# Mutating a minibinder against a Legionella israelensis DUF4440 protein

The target is a DUF4440 domain-containing protein from Legionella israelensis.

Target sequence: MPIGQEEIIELSHQFHNLVMVKKGNAEQQSEFFLYPEPRIFLLHGEDVSLQKNHEIHQKLIDEIHIPQKSWLITPLCNDPERVRAVGCVYWEGRVRHSKNREKIKCFVGEDWIVQRTSDGQLKFVLYINAYHHFLPDSAKISF

Starting binder: MKLTEKEKNARIVLLQAILEVREFKDILKDYTEEDKDDFIESLKSYLKRKGISPEVFKKELEKIKEVLNE

All the structures and outcomes here are computed, so read them as predictions that no experiment has checked.

## L28I and Y46R

Would the binder bind better or worse after L28I and Y46R?

Result: Far worse, the prediction says.

In the starting binder, our working design, Leu28 on helix 1 rests against the target's His133, and Tyr46 on helix 2 against its Ala130. The mutant has no reliable docked position. Replacing a flat ring with a flexible, charged arginine is the more drastic change, but either mutation could be responsible.

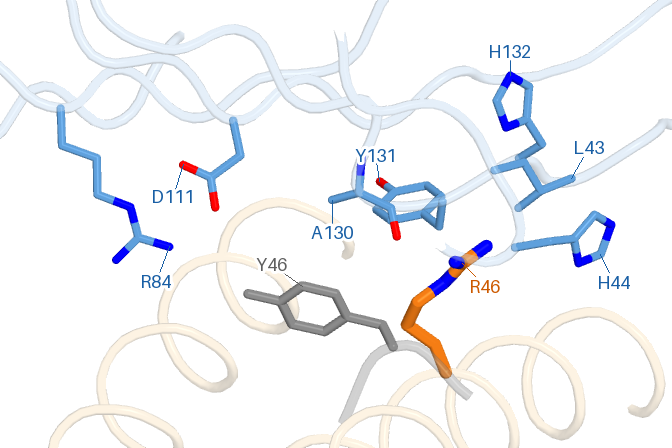
Y46R near the target's Ala130 and Tyr131, with the old side chain in gray, the new one in orange and target residues in blue. Dashes in these pictures mark polar contacts in a single prediction; the discussion ignores those that don't recur across predictions.

## Y46F

Is it correct to say that Y46F outperforms the working design?

Result: Incorrect; predicted binding is on par.

Phenylalanine keeps the ring and its contact with the target's Ala130, suggesting that the tyrosine hydroxyl is dispensable. Elsewhere, the binder's Glu20 loses its hydrogen bond to the target's His133, while Glu23 gains one to the backbone of the target's Ser70. The working design keeps Tyr46.

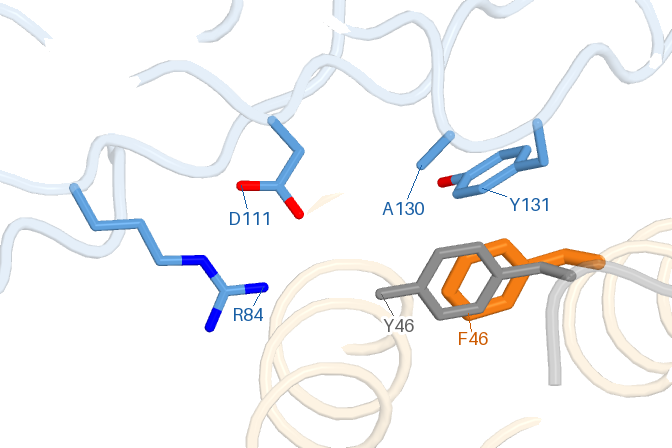
Y46F beside the target's Ala130 and Tyr131.

## Y46L

Does the Y46L mutant hold onto the target as well as before?

Result: No, it is expected to hold on less well.

Leucine is hydrophobic too, yet this mutant cannot be placed on the target with confidence. Since phenylalanine is tolerated, the patch at the target's Ala130 probably favors a broad, flat ring over a shorter, branched chain.

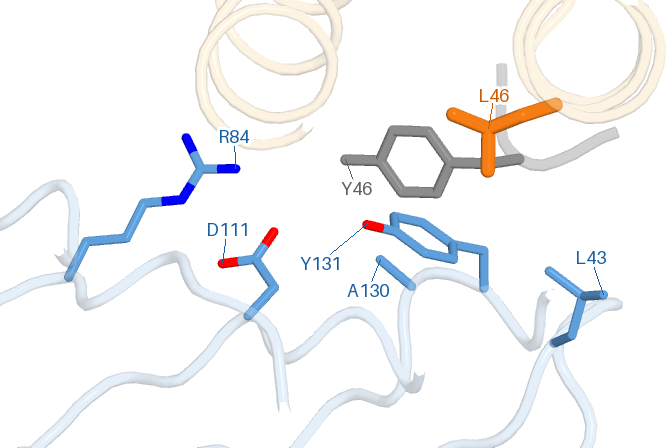
Y46L with the target's Leu43, Ala130 and Tyr131.

## N9Q and S42Y

Would the binder be expected to bind more or less tightly with N9Q and S42Y?

Result: Less tightly, by prediction.

On helix 1, Gln9 preserves both the packing and the backbone hydrogen bond that Asn9 makes with the target's Arg84. On helix 2, Ser42 only grazes the target's Tyr131 and His132, whereas Tyr42 reaches its Phe134. The binder's Asp30 also meets the target's Pro136. These added contacts do not explain the decline, and neither mutation can be singled out.

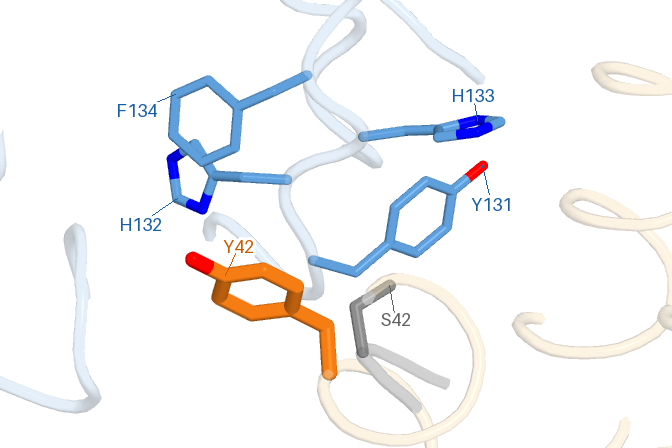
S42Y alongside the target's Tyr131, His132, His133 and Phe134.

## A17G and F39N

Does the mutant carrying A17G and F39N outperform the working design?

Result: No; its modelled binding falls far short.

The binder's Ala17 and Phe39 approach the target's Tyr131 from different helices, and Phe39 also touches the target's His133. With both replaced, no dependable complex emerges. Glycine removes a methyl group and tends to loosen helices, while asparagine puts a small polar amide where a hydrophobic ring sat. Either could hurt.

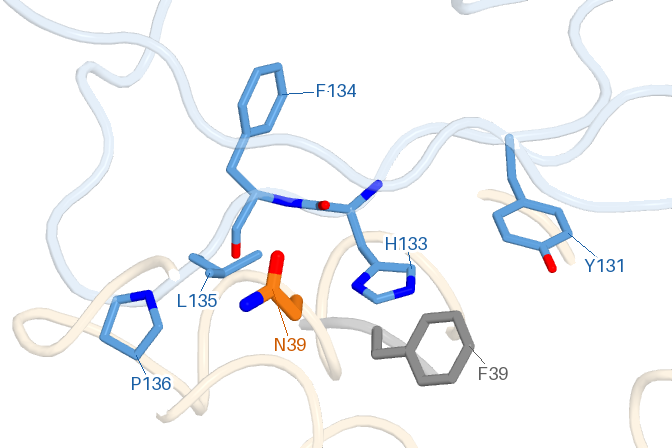
F39N near the target's Tyr131 and His133, with the mutant overlaid on the working design's pose.

## V13A

Does the binder keep its grip after V13A?

Result: No, the computed grip is much weaker.

Val13, on helix 1, nestles against the target's Asp111, Ala130 and Tyr131. Alanine is just two methyl groups smaller, yet the mutant's placement becomes uncertain. Alanine suits helices well, so the likelier problem is a gap left at the interface.

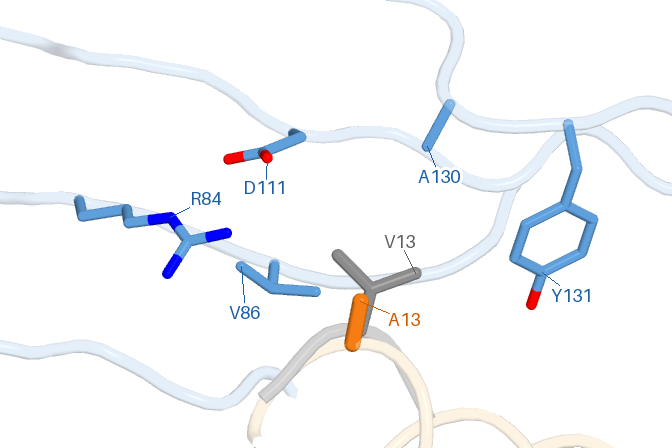
V13A among the target's Asp111, Ala130 and Tyr131, with the mutant superimposed on the working design's pose.

## F24I and F39V

Would binding be better or worse with F24I and F39V?

Result: Neither, it is predicted to be similar.

On helix 1, Ile24 keeps Phe24's contact with the target's Phe107 and trades the target's Gln68 for His133. Val39 still touches that histidine but no longer reaches the target's Tyr131. The binder's Glu20 and Tyr31 both lose hydrogen bonds to the same histidine. Smaller hydrophobic side chains apparently suffice here, at least as a pair, but the working design keeps both rings.

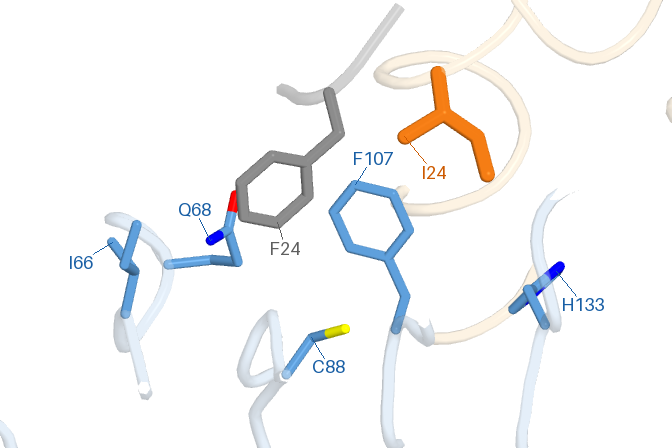
F24I with the target's Gln68, Phe107 and His133.

## S42T

Is it correct to say that S42T beats the working design?

Result: Correct; it is predicted to bind far better.

Where Ser42 makes only glancing contact, Thr42 sits against the target's Tyr131 and His133. Threonine keeps the hydroxyl and adds a methyl group, which plausibly fills a small space beside those rings. The binder's Phe24 and Ile27 also pick up the target's Tyr90, although Glu20 loses contact with the target's His133. S42T joins the working design.

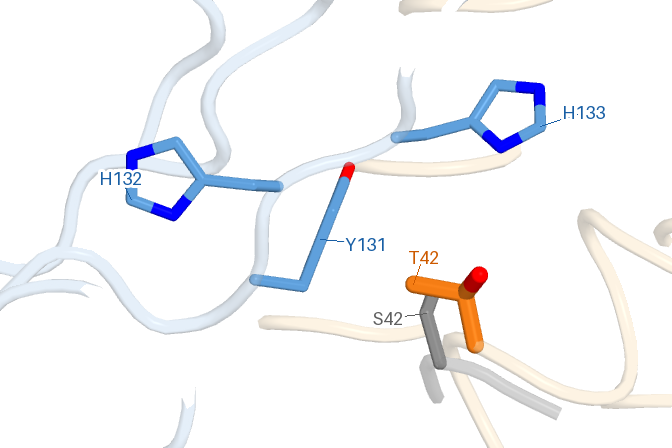
S42T beside the target's Tyr131, His132 and His133.

## L19F

Does the L19F mutant hold on as well as the working design?

Result: Yes, about as well in the prediction.

Leu19, on helix 1, lies against the target's Leu72, and Phe19 does the same. The larger ring finds no additional partner, which may be why it brings no benefit. Leu19 stays.

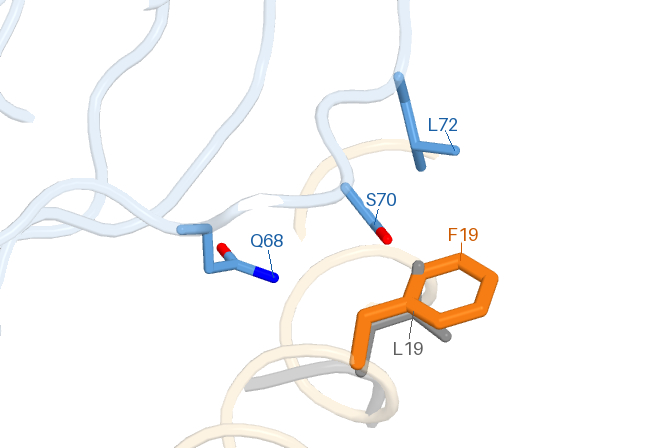
L19F near the target's Gln68, Ser70 and Leu72.

## E20D and Y46I

Would the binder fare better or worse after E20D and Y46I?

Result: Much worse, going by computed binding.

Glu20 extends from helix 1 across the target's Cys88 and Phe107 to hydrogen-bond with its Tyr131. Aspartate is one carbon shorter and may not span that distance. Meanwhile, isoleucine removes the ring facing the target's Ala130, a loss already unfavorable in Y46L. The mutant has no convincing binding position, and the two effects cannot be separated.

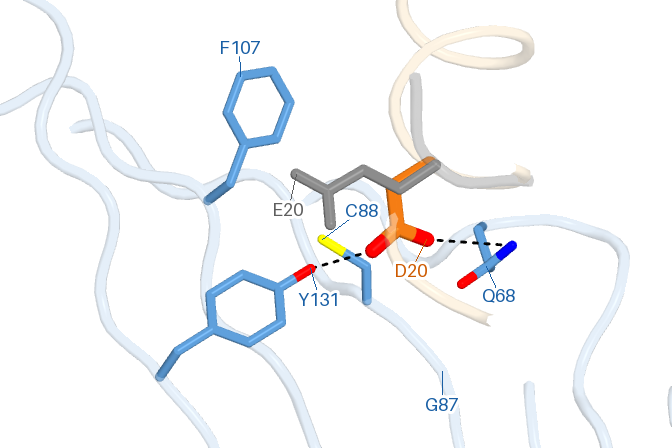
E20D with the target's Cys88, Phe107 and Tyr131.

## F39N

Does F39N on its own outperform the working design?

Result: No; it is predicted to underperform by a wide margin.

In the current working design, Phe39 leans on the target's His133. Asparagine here is enough to leave the docking uncertain, with no help from A17G. Since valine is tolerated alongside F24I, this position seems to need hydrophobic character more than a ring, perhaps partly to support the binder's own fold.

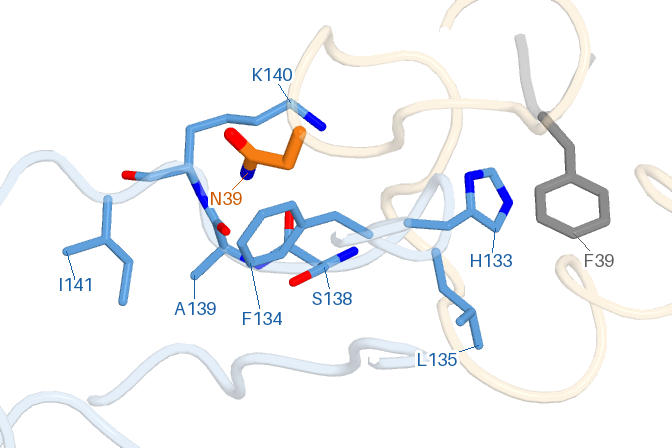
F39N near the target's His133, Phe134 and Leu135, with the mutant laid over the working design's pose.

## E20Q

Does the binder hold onto the target as well after E20Q?

Result: Yes, and it is expected to hold on even better.

Gln20 matches Glu20 in packing against the target's Cys88 and Phe107 and hydrogen-bonding to its Tyr131, so the contacts alone do not explain the gain. A reasonable inference is that a neutral amide of the same length costs less to bury among these largely nonpolar neighbors than a charged carboxylate. E20Q is carried forward.

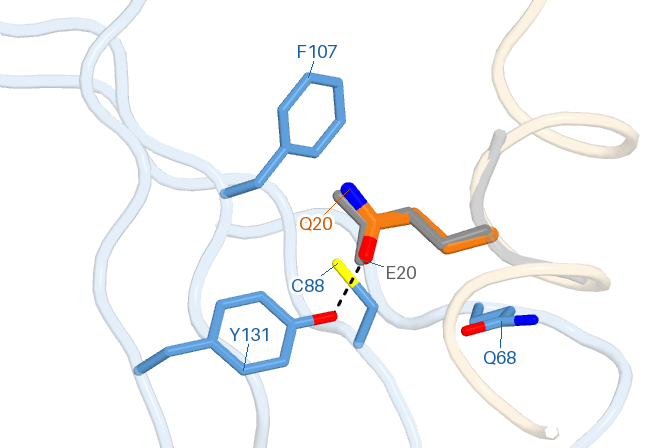
E20Q among the target's Cys88, Phe107 and Tyr131.

## V13Y

Would the binder bind better or worse after V13Y?

Result: Far worse, in the model.

Val13 now touches the target's Ala130 and Tyr131. Tyr13 keeps both, adds the target's Val86 and hydrogen-bonds to its Asp111. Elsewhere, the binder's Thr42 stops packing against the target's Tyr131, and Tyr31 against its His133, though other hydrogen bonds appear. The contacts give no clear explanation, but with alanine also unfavorable, the site may be sized for something close to valine.

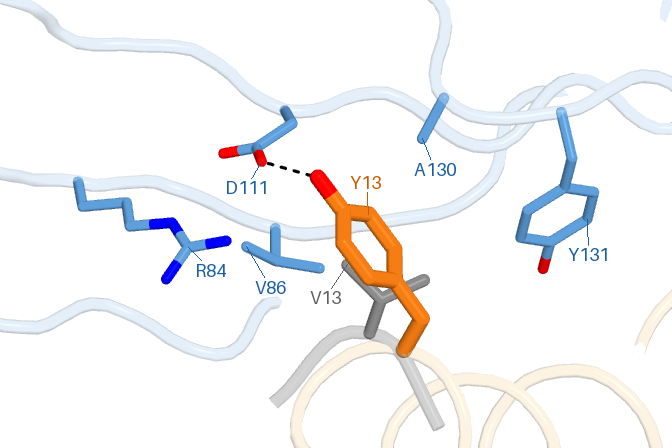
V13Y with the target's Val86, Asp111, Ala130 and Tyr131.

## I12T and L28F

Is it correct to say that I12T with L28F outperforms the working design?

Result: Correct; predicted binding improves.

Both helix 1 positions keep their current partners: Thr12 touches the target's Leu72 and Val86, and Phe28 touches its Phe107. The binder's Ile27 loses the target's Tyr90, and Phe24 loses its Cys88. Phe28 may offer better ring-to-ring packing, and threonine retains isoleucine's branching near the backbone, but the contacts do not show which mutation helps. Both enter the working design.

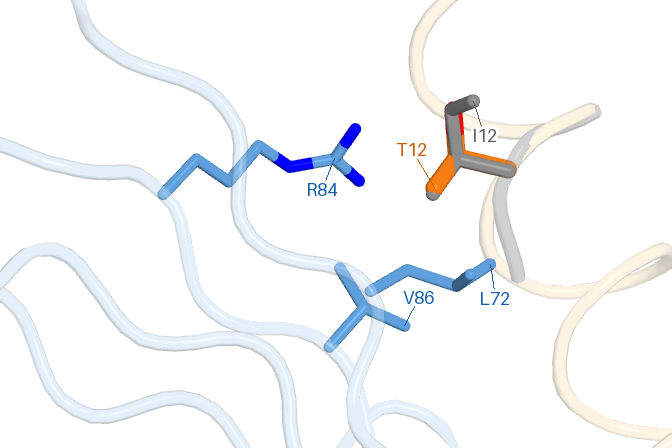
I12T beside the target's Leu72, Arg84 and Val86.

## L15V and R49I

Does the mutant with L15V and R49I hold on as well as before?

Result: Yes, its modelled hold is much the same.

On helix 1, Val15 settles against the target's Leu72, which Leu15 only brushes. On helix 2, Ile49 gives up Arg49's hydrogen bond to the backbone of the target's Ala130, but keeps the target's His44 and adds its Leu43. New packing may offset the lost bond, or neither may matter much. The working design is unchanged.

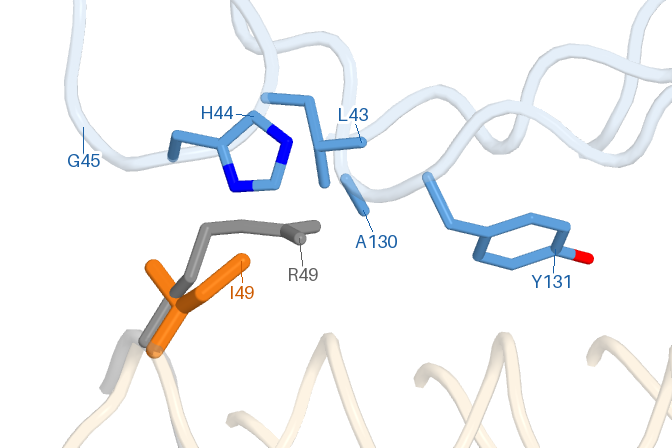
R49I near the target's Leu43, His44 and Ala130.

## N9W and L19R

Would binding be better or worse after N9W and L19R?

Result: Neither, the two designs are expected to bind similarly.

Trp9 retains Asn9's contacts with the target's Arg84, reaches its Ile113 and hydrogen-bonds to its Asp111. Arg19 still lies against the target's Leu72 and adds a hydrogen bond to its Ser70, while the binder's Thr12 gains one to the target's Arg84. The extra bonds may merely replace bonds to water. Neither mutation is kept.

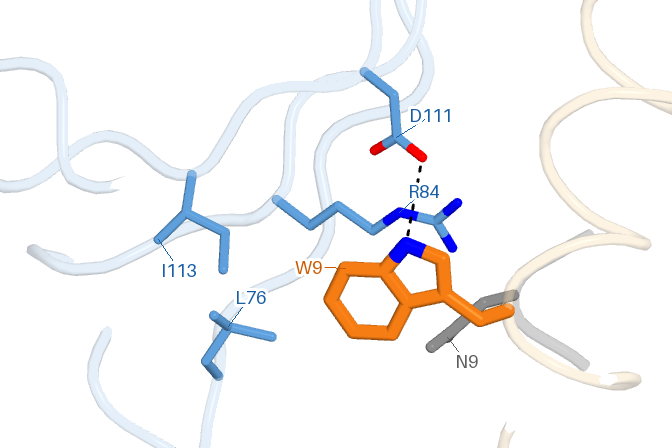
N9W with the target's Arg84, Asp111 and Ile113.

## The best design

The best design combines I12T, E20Q, L28F and S42T. It has a confidently modelled interface and is predicted to bind far better than the starting binder.

Final sequence: MKLTEKEKNARTVLLQAILQVREFKDIFKDYTEEDKDDFIETLKSYLKRKGISPEVFKKELEKIKEVLNE

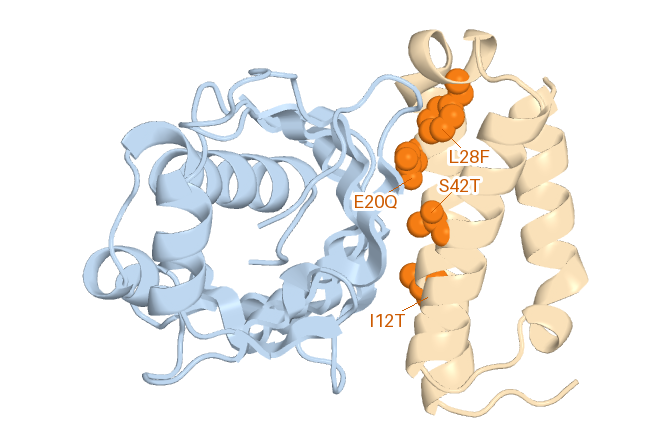
The final complex, with the target in pale blue, the binder in pale orange and the side chains that differ from the start as orange spheres.

## What this target wants from a binder

The predictions favor close packing along the target strand bearing Ala130, Tyr131 and His133, and against its Phe107. On binder helix 1, that means valine at 13 and a neutral glutamine at 20 that reaches the target's Tyr131. Thr12 and Phe28 are favored as a pair. On helix 2, it means a hydrophobic residue at 39, threonine at 42 and an aromatic ring at 46.

Binder positions 9, 15, 19, 24 and 49 look more forgiving, though most of that evidence comes from paired mutations. The predictions argue against alanine or tyrosine at 13, asparagine at 39 and losing the ring at 46. Gly17, Asp20 and Tyr42 are suspect, but appear only in double mutants. Above all, extra contacts alone are a poor guide here: the clearest single gains in predicted binding come from adding one methyl group and removing one charge.